Researcher: The target is tRNA 2-thiouridine(34) synthase TusC from Rheinheimera: MKKIAVILSHSPFDGAISREAHDMIMALAAVEHQVTVIYQDAAVLQLLPIRRSAALGCKDYTPAQKLFELYEVAAVVADACALQLYQILPEQCLITVTVMSDQAIQALLAQQQHILRF

The starting minibinder is: HHHHHGFETIEEIIDYFFELEAQLIKKYVKKFKGTTDKEETDKILDELEEESEKLNREFIKRLKEQ

In silico complex, binder last:
Amino acid sequence: MKKIAVILSHSPFDGAISREAHDMIMALAAVEHQVTVIYQDAAVLQLLPIRRSAALGCKDYTPAQKLFELYEVAAVVADACALQLYQILPEQCLITVTVMSDQAIQALLAQQQHILRF
Amino acid sequence: HHHHHGFETIEEIIDYFFELEAQLIKKYVKKFKGTTDKEETDKILDELEEESEKLNREFIKRLKEQ
Repeated sequence: MKKIAVILSHSPFDGAISREAHDMIMALAAVEHQVTVIYQDAAVLQLLPIRRSAALGCKDYTPAQKLFELYEVAAVVADACALQLYQILPEQCLITVTVMSDQAIQALLAQQQHILRF
Repeated sequence: HHHHHGFETIEEIIDYFFELEAQLIKKYVKKFKGTTDKEETDKILDELEEESEKLNREFIKRLKEQ
């Protein structure tokens, strides 16, 4: 068992990065690693339902984040500054997140054995 | 008749590297699904971190060449 932090930094509209990163989080949690997920920058938009246009035809993949709790992801954290920048309230998020300052996030990262950024 | 390279070239570089990053993540998801050995996990994570850093350095280099 390893303590692994996964930092998400991309918008849900930046191609397939965020979808593939969600698959990584679940793959690591499924083999019983202690995974901490941290949403920073535009990645906080992943916490909202996506209103697709018919022209895009894309399925909203963001509700699959509810599986993080089922897979026993150890912590789901959102950067307070990022939520404020995008005017997102925690109660608007698809999943429950712990809101942390930059300083709290740095302290959390210092406890991790691996840090992945997507 | 010709491209003024600043904006369109930068967008093309971004799209290219975003696709490469997505494929890198997908590759390593498959590697984790194919292993049950937790000691192997450290090696796979170290490889992913190294590949990701290399990709980011190439991305920054291409942006600076604009």

Modeller: All structures and binding effects here are model predictions, and experiments might show something different.

Researcher: The first design makes F18G in the binder's first helix, where the phenylalanine rests against target H10, D14 and I17. What happens?

Modeller: Predicted affinity is far lower, and no reliable binding pose emerges. Glycine gives up the side chain's contacts and tends to destabilize helices, so either effect could be responsible.

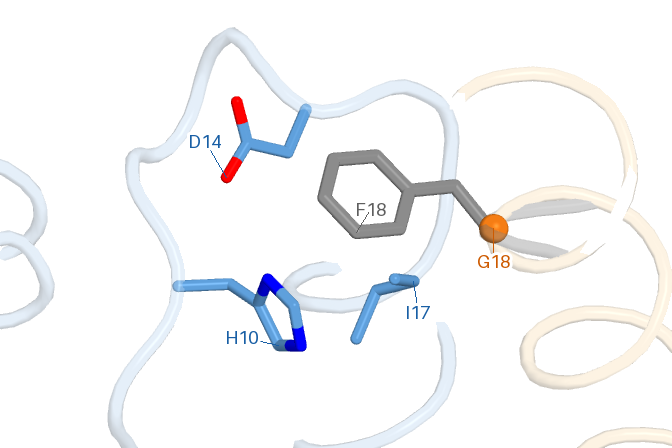
F18G laid onto the earlier pose, with the old side chain gray, the new residue orange, and target H10, D14 and I17 blue. Only one of the repeated predictions is pictured each time, with dashes for its possible hydrogen bonds; some don't hold up in repeat predictions, and the text doesn't count them.

Researcher: What about E21H with F32Q, both in the first helix? Binder E21 touches target I17, and F32 lies against target M24 and L28.

Modeller: Predicted affinity decreases sharply, and the binder's placement becomes uncertain. Polar glutamine probably suits those greasy partners poorly, though the histidine may share the blame.

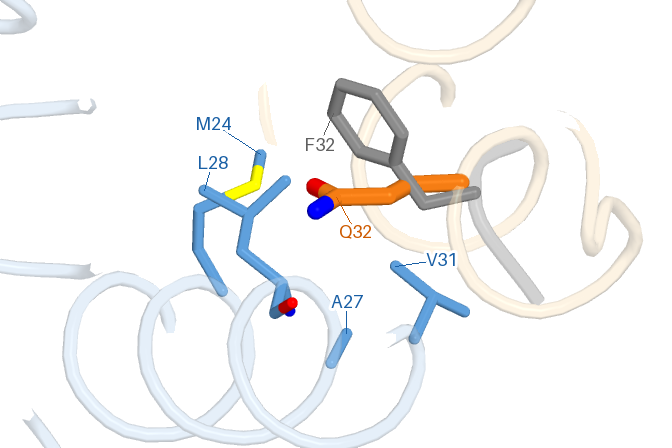
F32Q laid onto the earlier pose, near target M24, A27, L28 and V31.

Researcher: Next, E21L comes with E49T and S52N in the second helix. Binder E21 touches target I17, E49 only grazes target H114, I115 and L116, and S52 has no consistent partner.

Modeller: Predicted affinity is higher, and this becomes the baseline. L21 packs against target I17 and F118, and T49 hydrogen-bonds to target H114. N52 meets target L116 and F118 and hydrogen-bonds to the backbone of R117. Better hydrophobic cover and polar bonds to the target's strand could both help, but their contributions can't be separated.

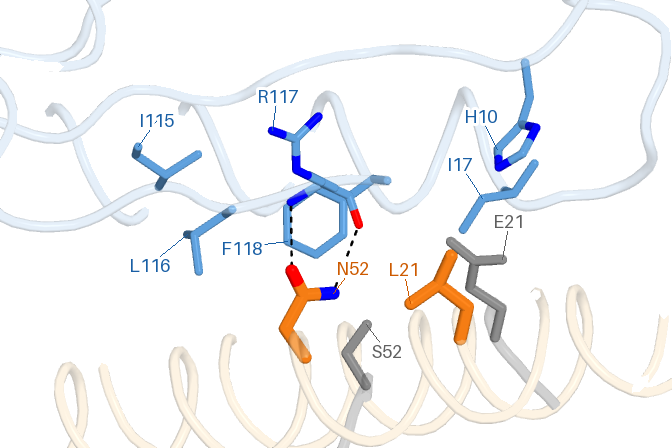
E21L and S52N beside target H10, I17, L116, R117 and F118.

Researcher: And Y28R? That first-helix tyrosine only brushes target M24.

Modeller: The model finds much lower affinity and no dependable pose. So light a contact doesn't explain this. The ring may support the binder's fold, or a charge may be unwelcome near the methionine.

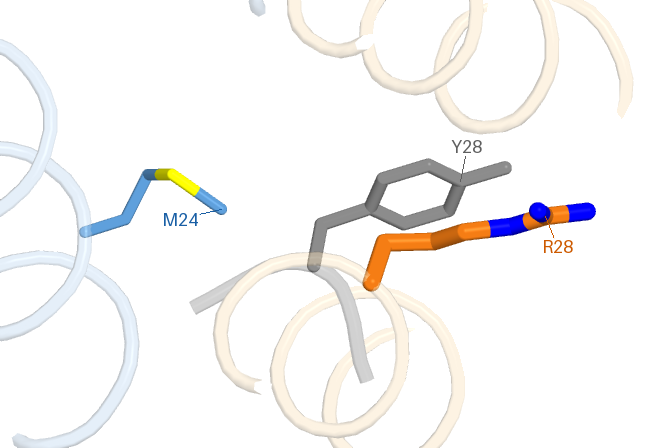
Y28R laid onto the earlier pose, beside target M24.

Researcher: How does L48H fare? This second-helix leucine contacts target M24 and L116.

Modeller: There is a large decrease in predicted affinity, with no convincing complex. Leucine bridges hydrophobic side chains from a target helix and strand, where a flat, polar ring probably fits badly.

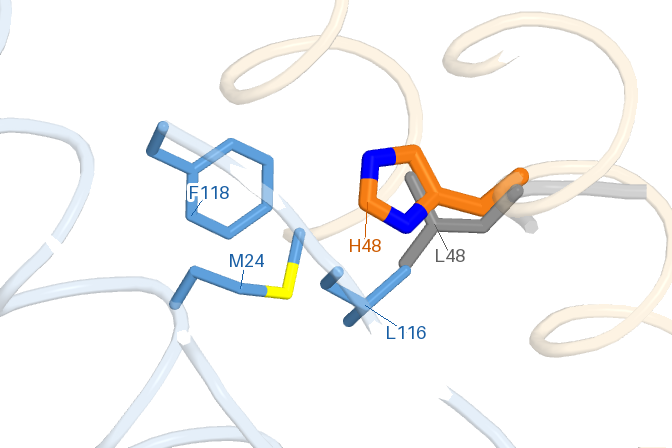
L48H laid onto the earlier pose, near target M24, L116 and F118.

Researcher: Take F18Y, L21A and L45M together. Binder F18 touches target H10 and D14, L21 covers target I17 and F118, and L45, in the second helix, meets target K2, I4 and H114.

Modeller: Predicted affinity is lower. Y18 adds a hydrogen bond to target H10 and reaches I17, while M45 trades target K2 for L116. The alanine at 21 hardly reaches target I17, and binder F32 loses target M24. Thinner hydrophobic packing may outweigh the new bond.

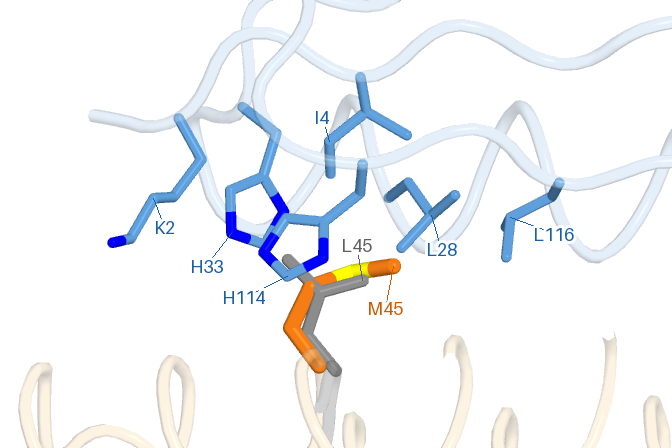
L45M among target K2, I4, L28, H33, H114 and L116.

Researcher: What of F32W, plus D42E and D46I in the second helix? Binder F32 contacts target M24 and L28. D42 touches target K2 and sits near the similarly charged target E32, while D46 skims target H114.

Modeller: Predicted affinity decreases steeply, leaving no trustworthy pose. Tryptophan may be too bulky, and glutamate keeps a negative charge near an acidic target residue, but no single cause is established.

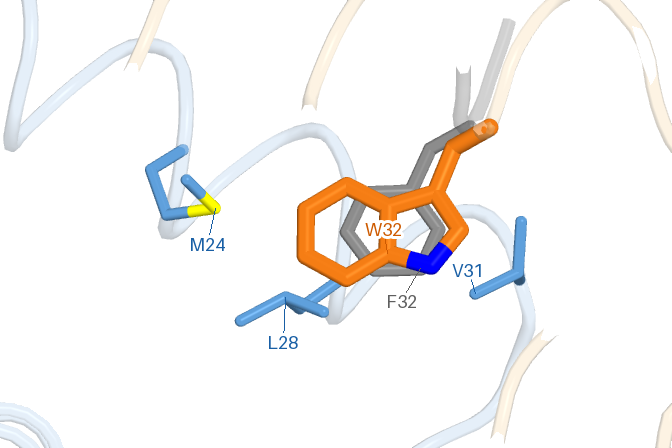
F32W with target M24, L28 and V31.

Researcher: Suppose we pair L48Y with F59Y. Binder L48 sits against target M24 and L116, and F59, farther along the second helix, makes no lasting contact.

Modeller: Predicted affinity is much lower, and the pose is unresolved. Given the histidine result, I suspect position 48 cannot accommodate a polar ring, although this design doesn't isolate it.

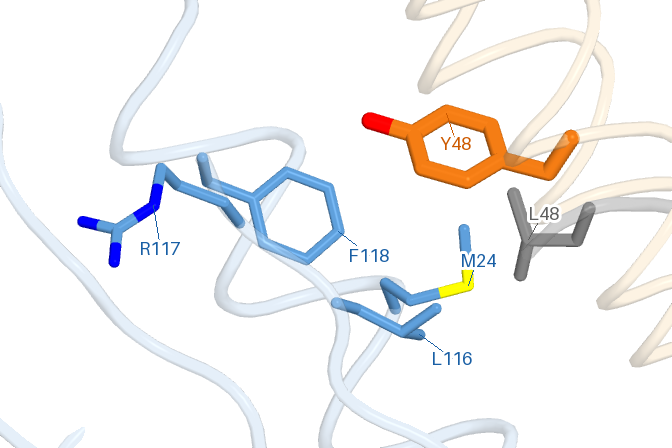
L48Y with target M24, L116, R117 and F118.

Researcher: How about I25V with T49I? Binder I25, in the first helix, packs against target E20, A21, M24 and F118, and T49 hydrogen-bonds to target H114.

Modeller: The pair greatly decreases predicted affinity, and no clear pose is found. Isoleucine cannot make threonine's side-chain hydrogen bond, which may matter, but valine's part is unknown.

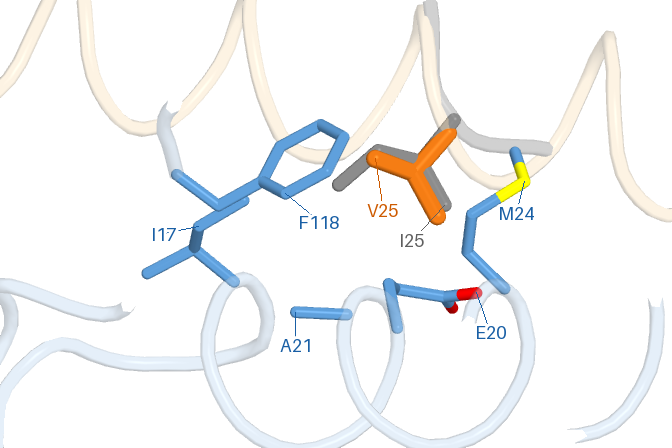
I25V with target I17, E20, A21, M24 and F118.

Researcher: And I25A alone, replacing that same isoleucine against target E20, A21, M24 and F118?

Modeller: Predicted affinity is far higher, making this the baseline. Alanine still touches target E20, M24 and F118, and binder A22 gains target A16, I17 and E20. Binder K26 loses its salt bridge to target E20, and F32 loses target M24. A small, helix-favoring residue probably lets the helix seat better, an advantage that branched valine may lack.

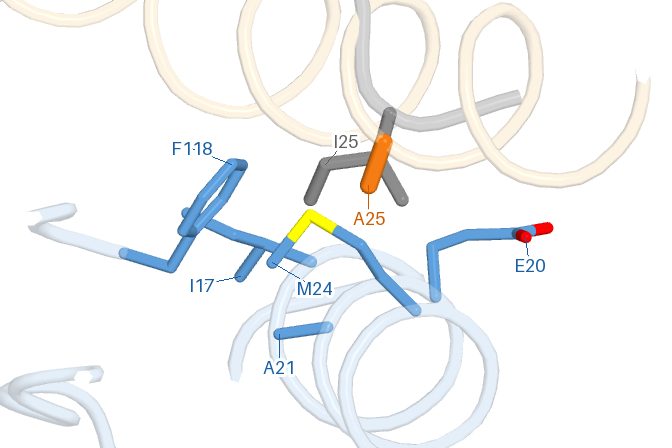
I25A with target I17, E20, A21, M24 and F118.

Researcher: What do A22H and F32A do? In the first helix, A22 now meets target A16, I17 and E20, while F32 touches target L28.

Modeller: They decrease predicted affinity. Histidine keeps the same partners, but A32 no longer holds any. Binder Y28 picks up target M24, A27 and L28, while F18 and L21 lose target I17, and V29 loses target A27. Added bulk at one end and a gap at the other may shift the helix.

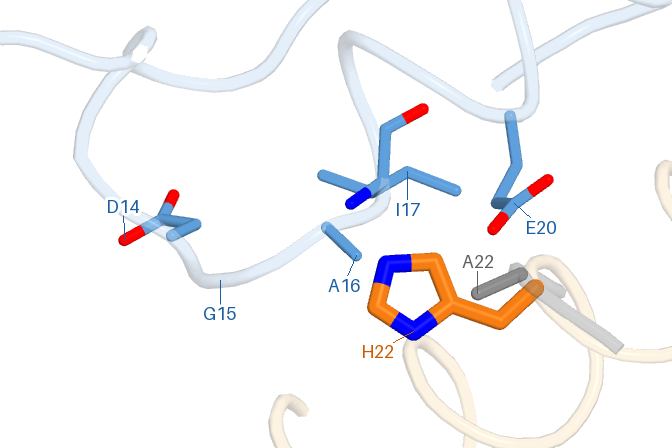
A22H near target D14, A16, I17 and E20.

Researcher: Consider F18T with K26R, also in the first helix. Binder F18 contacts target H10, D14 and I17, and K26 leans on target E20.

Modeller: Predicted affinity increases, so both edits enter the baseline. T18 keeps target H10 and I17, and R26 forms a salt bridge with target E20. Binder F32 regains target M24, though L21 loses target F118. The salt bridge plausibly helps, and position 18 apparently can do without a ring.

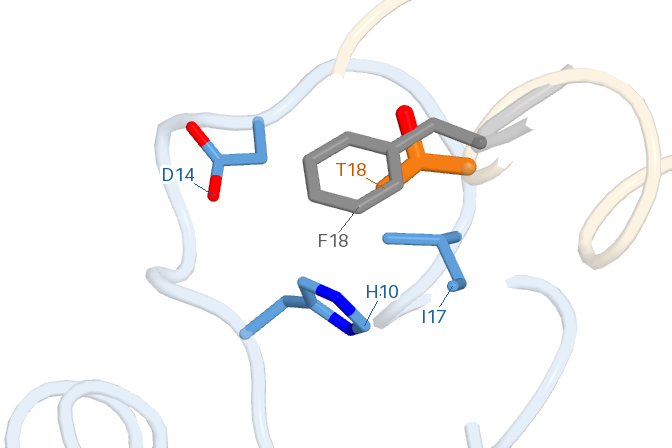
F18T beside target H10, D14 and I17.

Researcher: Now A22L with L45I? Binder A22 faces target A16, I17 and E20, and L45 contacts target K2, I4 and H114.

Modeller: Here predicted affinity is far lower. L22 keeps those partners, and I45 exchanges target K2 for L28 and H33. Binder T18 gains a hydrogen bond to target H10, but L21, A25 and V29 lose target I17, M24 and A27, respectively. As with histidine, bulk at 22 may pry the helix away, though isoleucine could contribute.

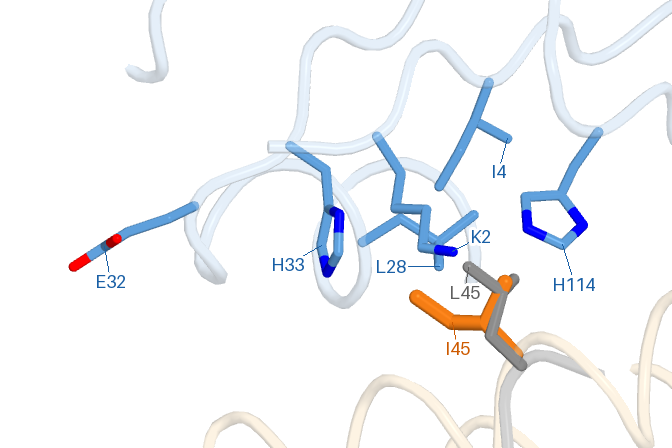
L45I among target K2, I4, L28, E32, H33 and H114.

Researcher: What about T41Q and I60D, at opposite ends of the second helix? Binder T41 touches target V31, and I60 has no regular partner.

Modeller: This design has higher predicted affinity and becomes the baseline. Q41 keeps the contact with target V31, and D60 forms a salt bridge with target R117. That charge pair is the likelier explanation, although neither edit appears alone.

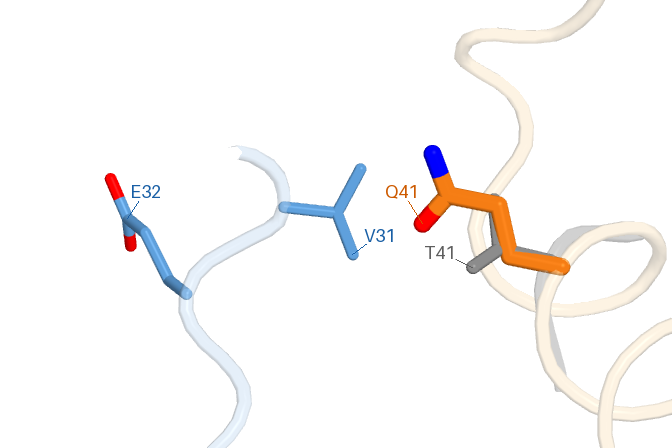
T41Q beside target V31 and E32.

Researcher: And K38R with F59Y in that helix? Binder K38 makes no sustained contact, while F59 now rests on target H10.

Modeller: Predicted affinity is about the same, so the baseline stands. R38 finds no partner, and Y59 adds a hydrogen bond to target H10, perhaps merely replacing one to water. This tolerance also points toward L48Y as the trouble in the earlier pair.

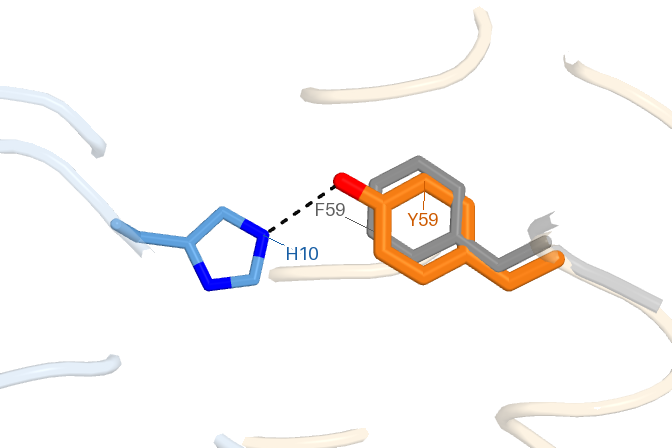
F59Y next to target H10.

Researcher: What does F32L do by itself? The binder's ring lies against target M24 and L28.

Modeller: It leaves predicted affinity essentially unchanged, and the baseline keeps phenylalanine. Leucine holds target L28 but not M24, suggesting that a medium-sized hydrophobic side chain is enough.

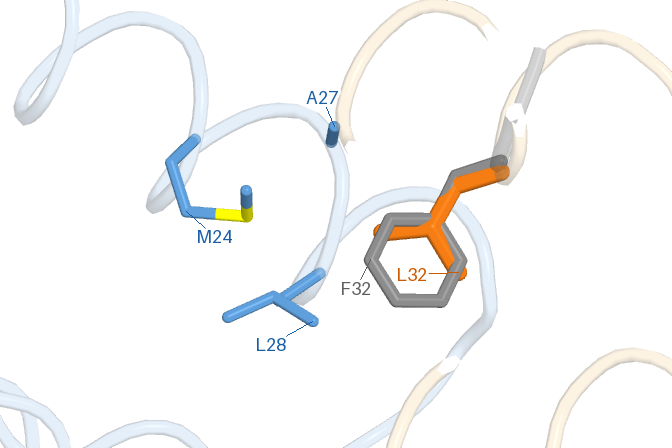
F32L near target M24, A27 and L28.

Researcher: How do L45N and N52D fare? Binder L45 meets target K2, I4 and H114, while N52 touches target L116 and hydrogen-bonds to the backbone of R117.

Modeller: Predicted affinity decreases, and the binder adopts a different pose. N45 touches target P49, while D52 contacts target I50, hydrogen-bonds to the backbone of target R51 and forms a salt bridge with target R52. Losing a hydrophobic anchor and asparagine's hydrogen-bond donor may undermine the original arrangement.

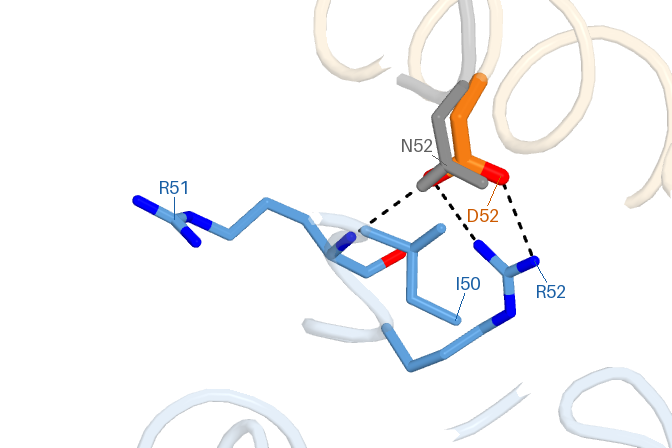
N52D with the old binder laid onto the new pose, near target I50, R51 and R52.

Researcher: Which design is best overall?

Modeller: The one carrying F18T, E21L, I25A, K26R, T41Q, E49T, S52N and I60D. Its predicted affinity is far higher than the starting design's, and its interface is modelled with confidence.

Its sequence is: HHHHHGFETIEEIIDYFTELLAQLARKYVKKFKGTTDKEEQDKILDELTEENEKLNREFDKRLKEQ

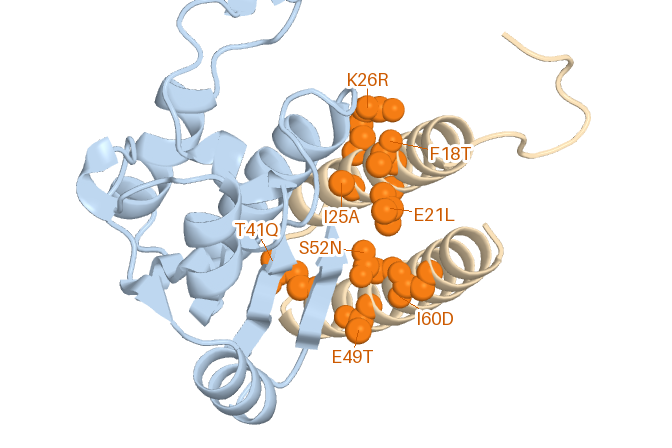
The final complex, with the target pale blue, the binder pale orange, and side chains that differ from the start as orange spheres.

Researcher: So what does this target want from a binder?

Modeller: The predictions favor a close-fitting first helix, with alanine at binder positions 22 and 25 against the target helix around E20. Hydrophobic residues flank them: leucine at 21 for target I17, valine at 29 for target M24 and A27, and phenylalanine or leucine at 32 for target L28. Threonine serves at 18, and tyrosine is worth keeping at 28.

On the second helix, they favor leucines at 45 and 48, covering target I4, M24 and L116. Polar groups line the target's strand, with binder T49 bonding to target H114, and binder N52 and N56 to the backbone of target R117. Binder R26 and D60 supply opposite charges for target E20 and R117.

The predictions argue against glycine at 18, a large branched residue at 25, arginine at 28 and polar rings at 48. Bulk at 22, polar residues at 32 or 45, and losing the hydroxyl at 49 also look unfavorable, though that evidence comes only from combined edits.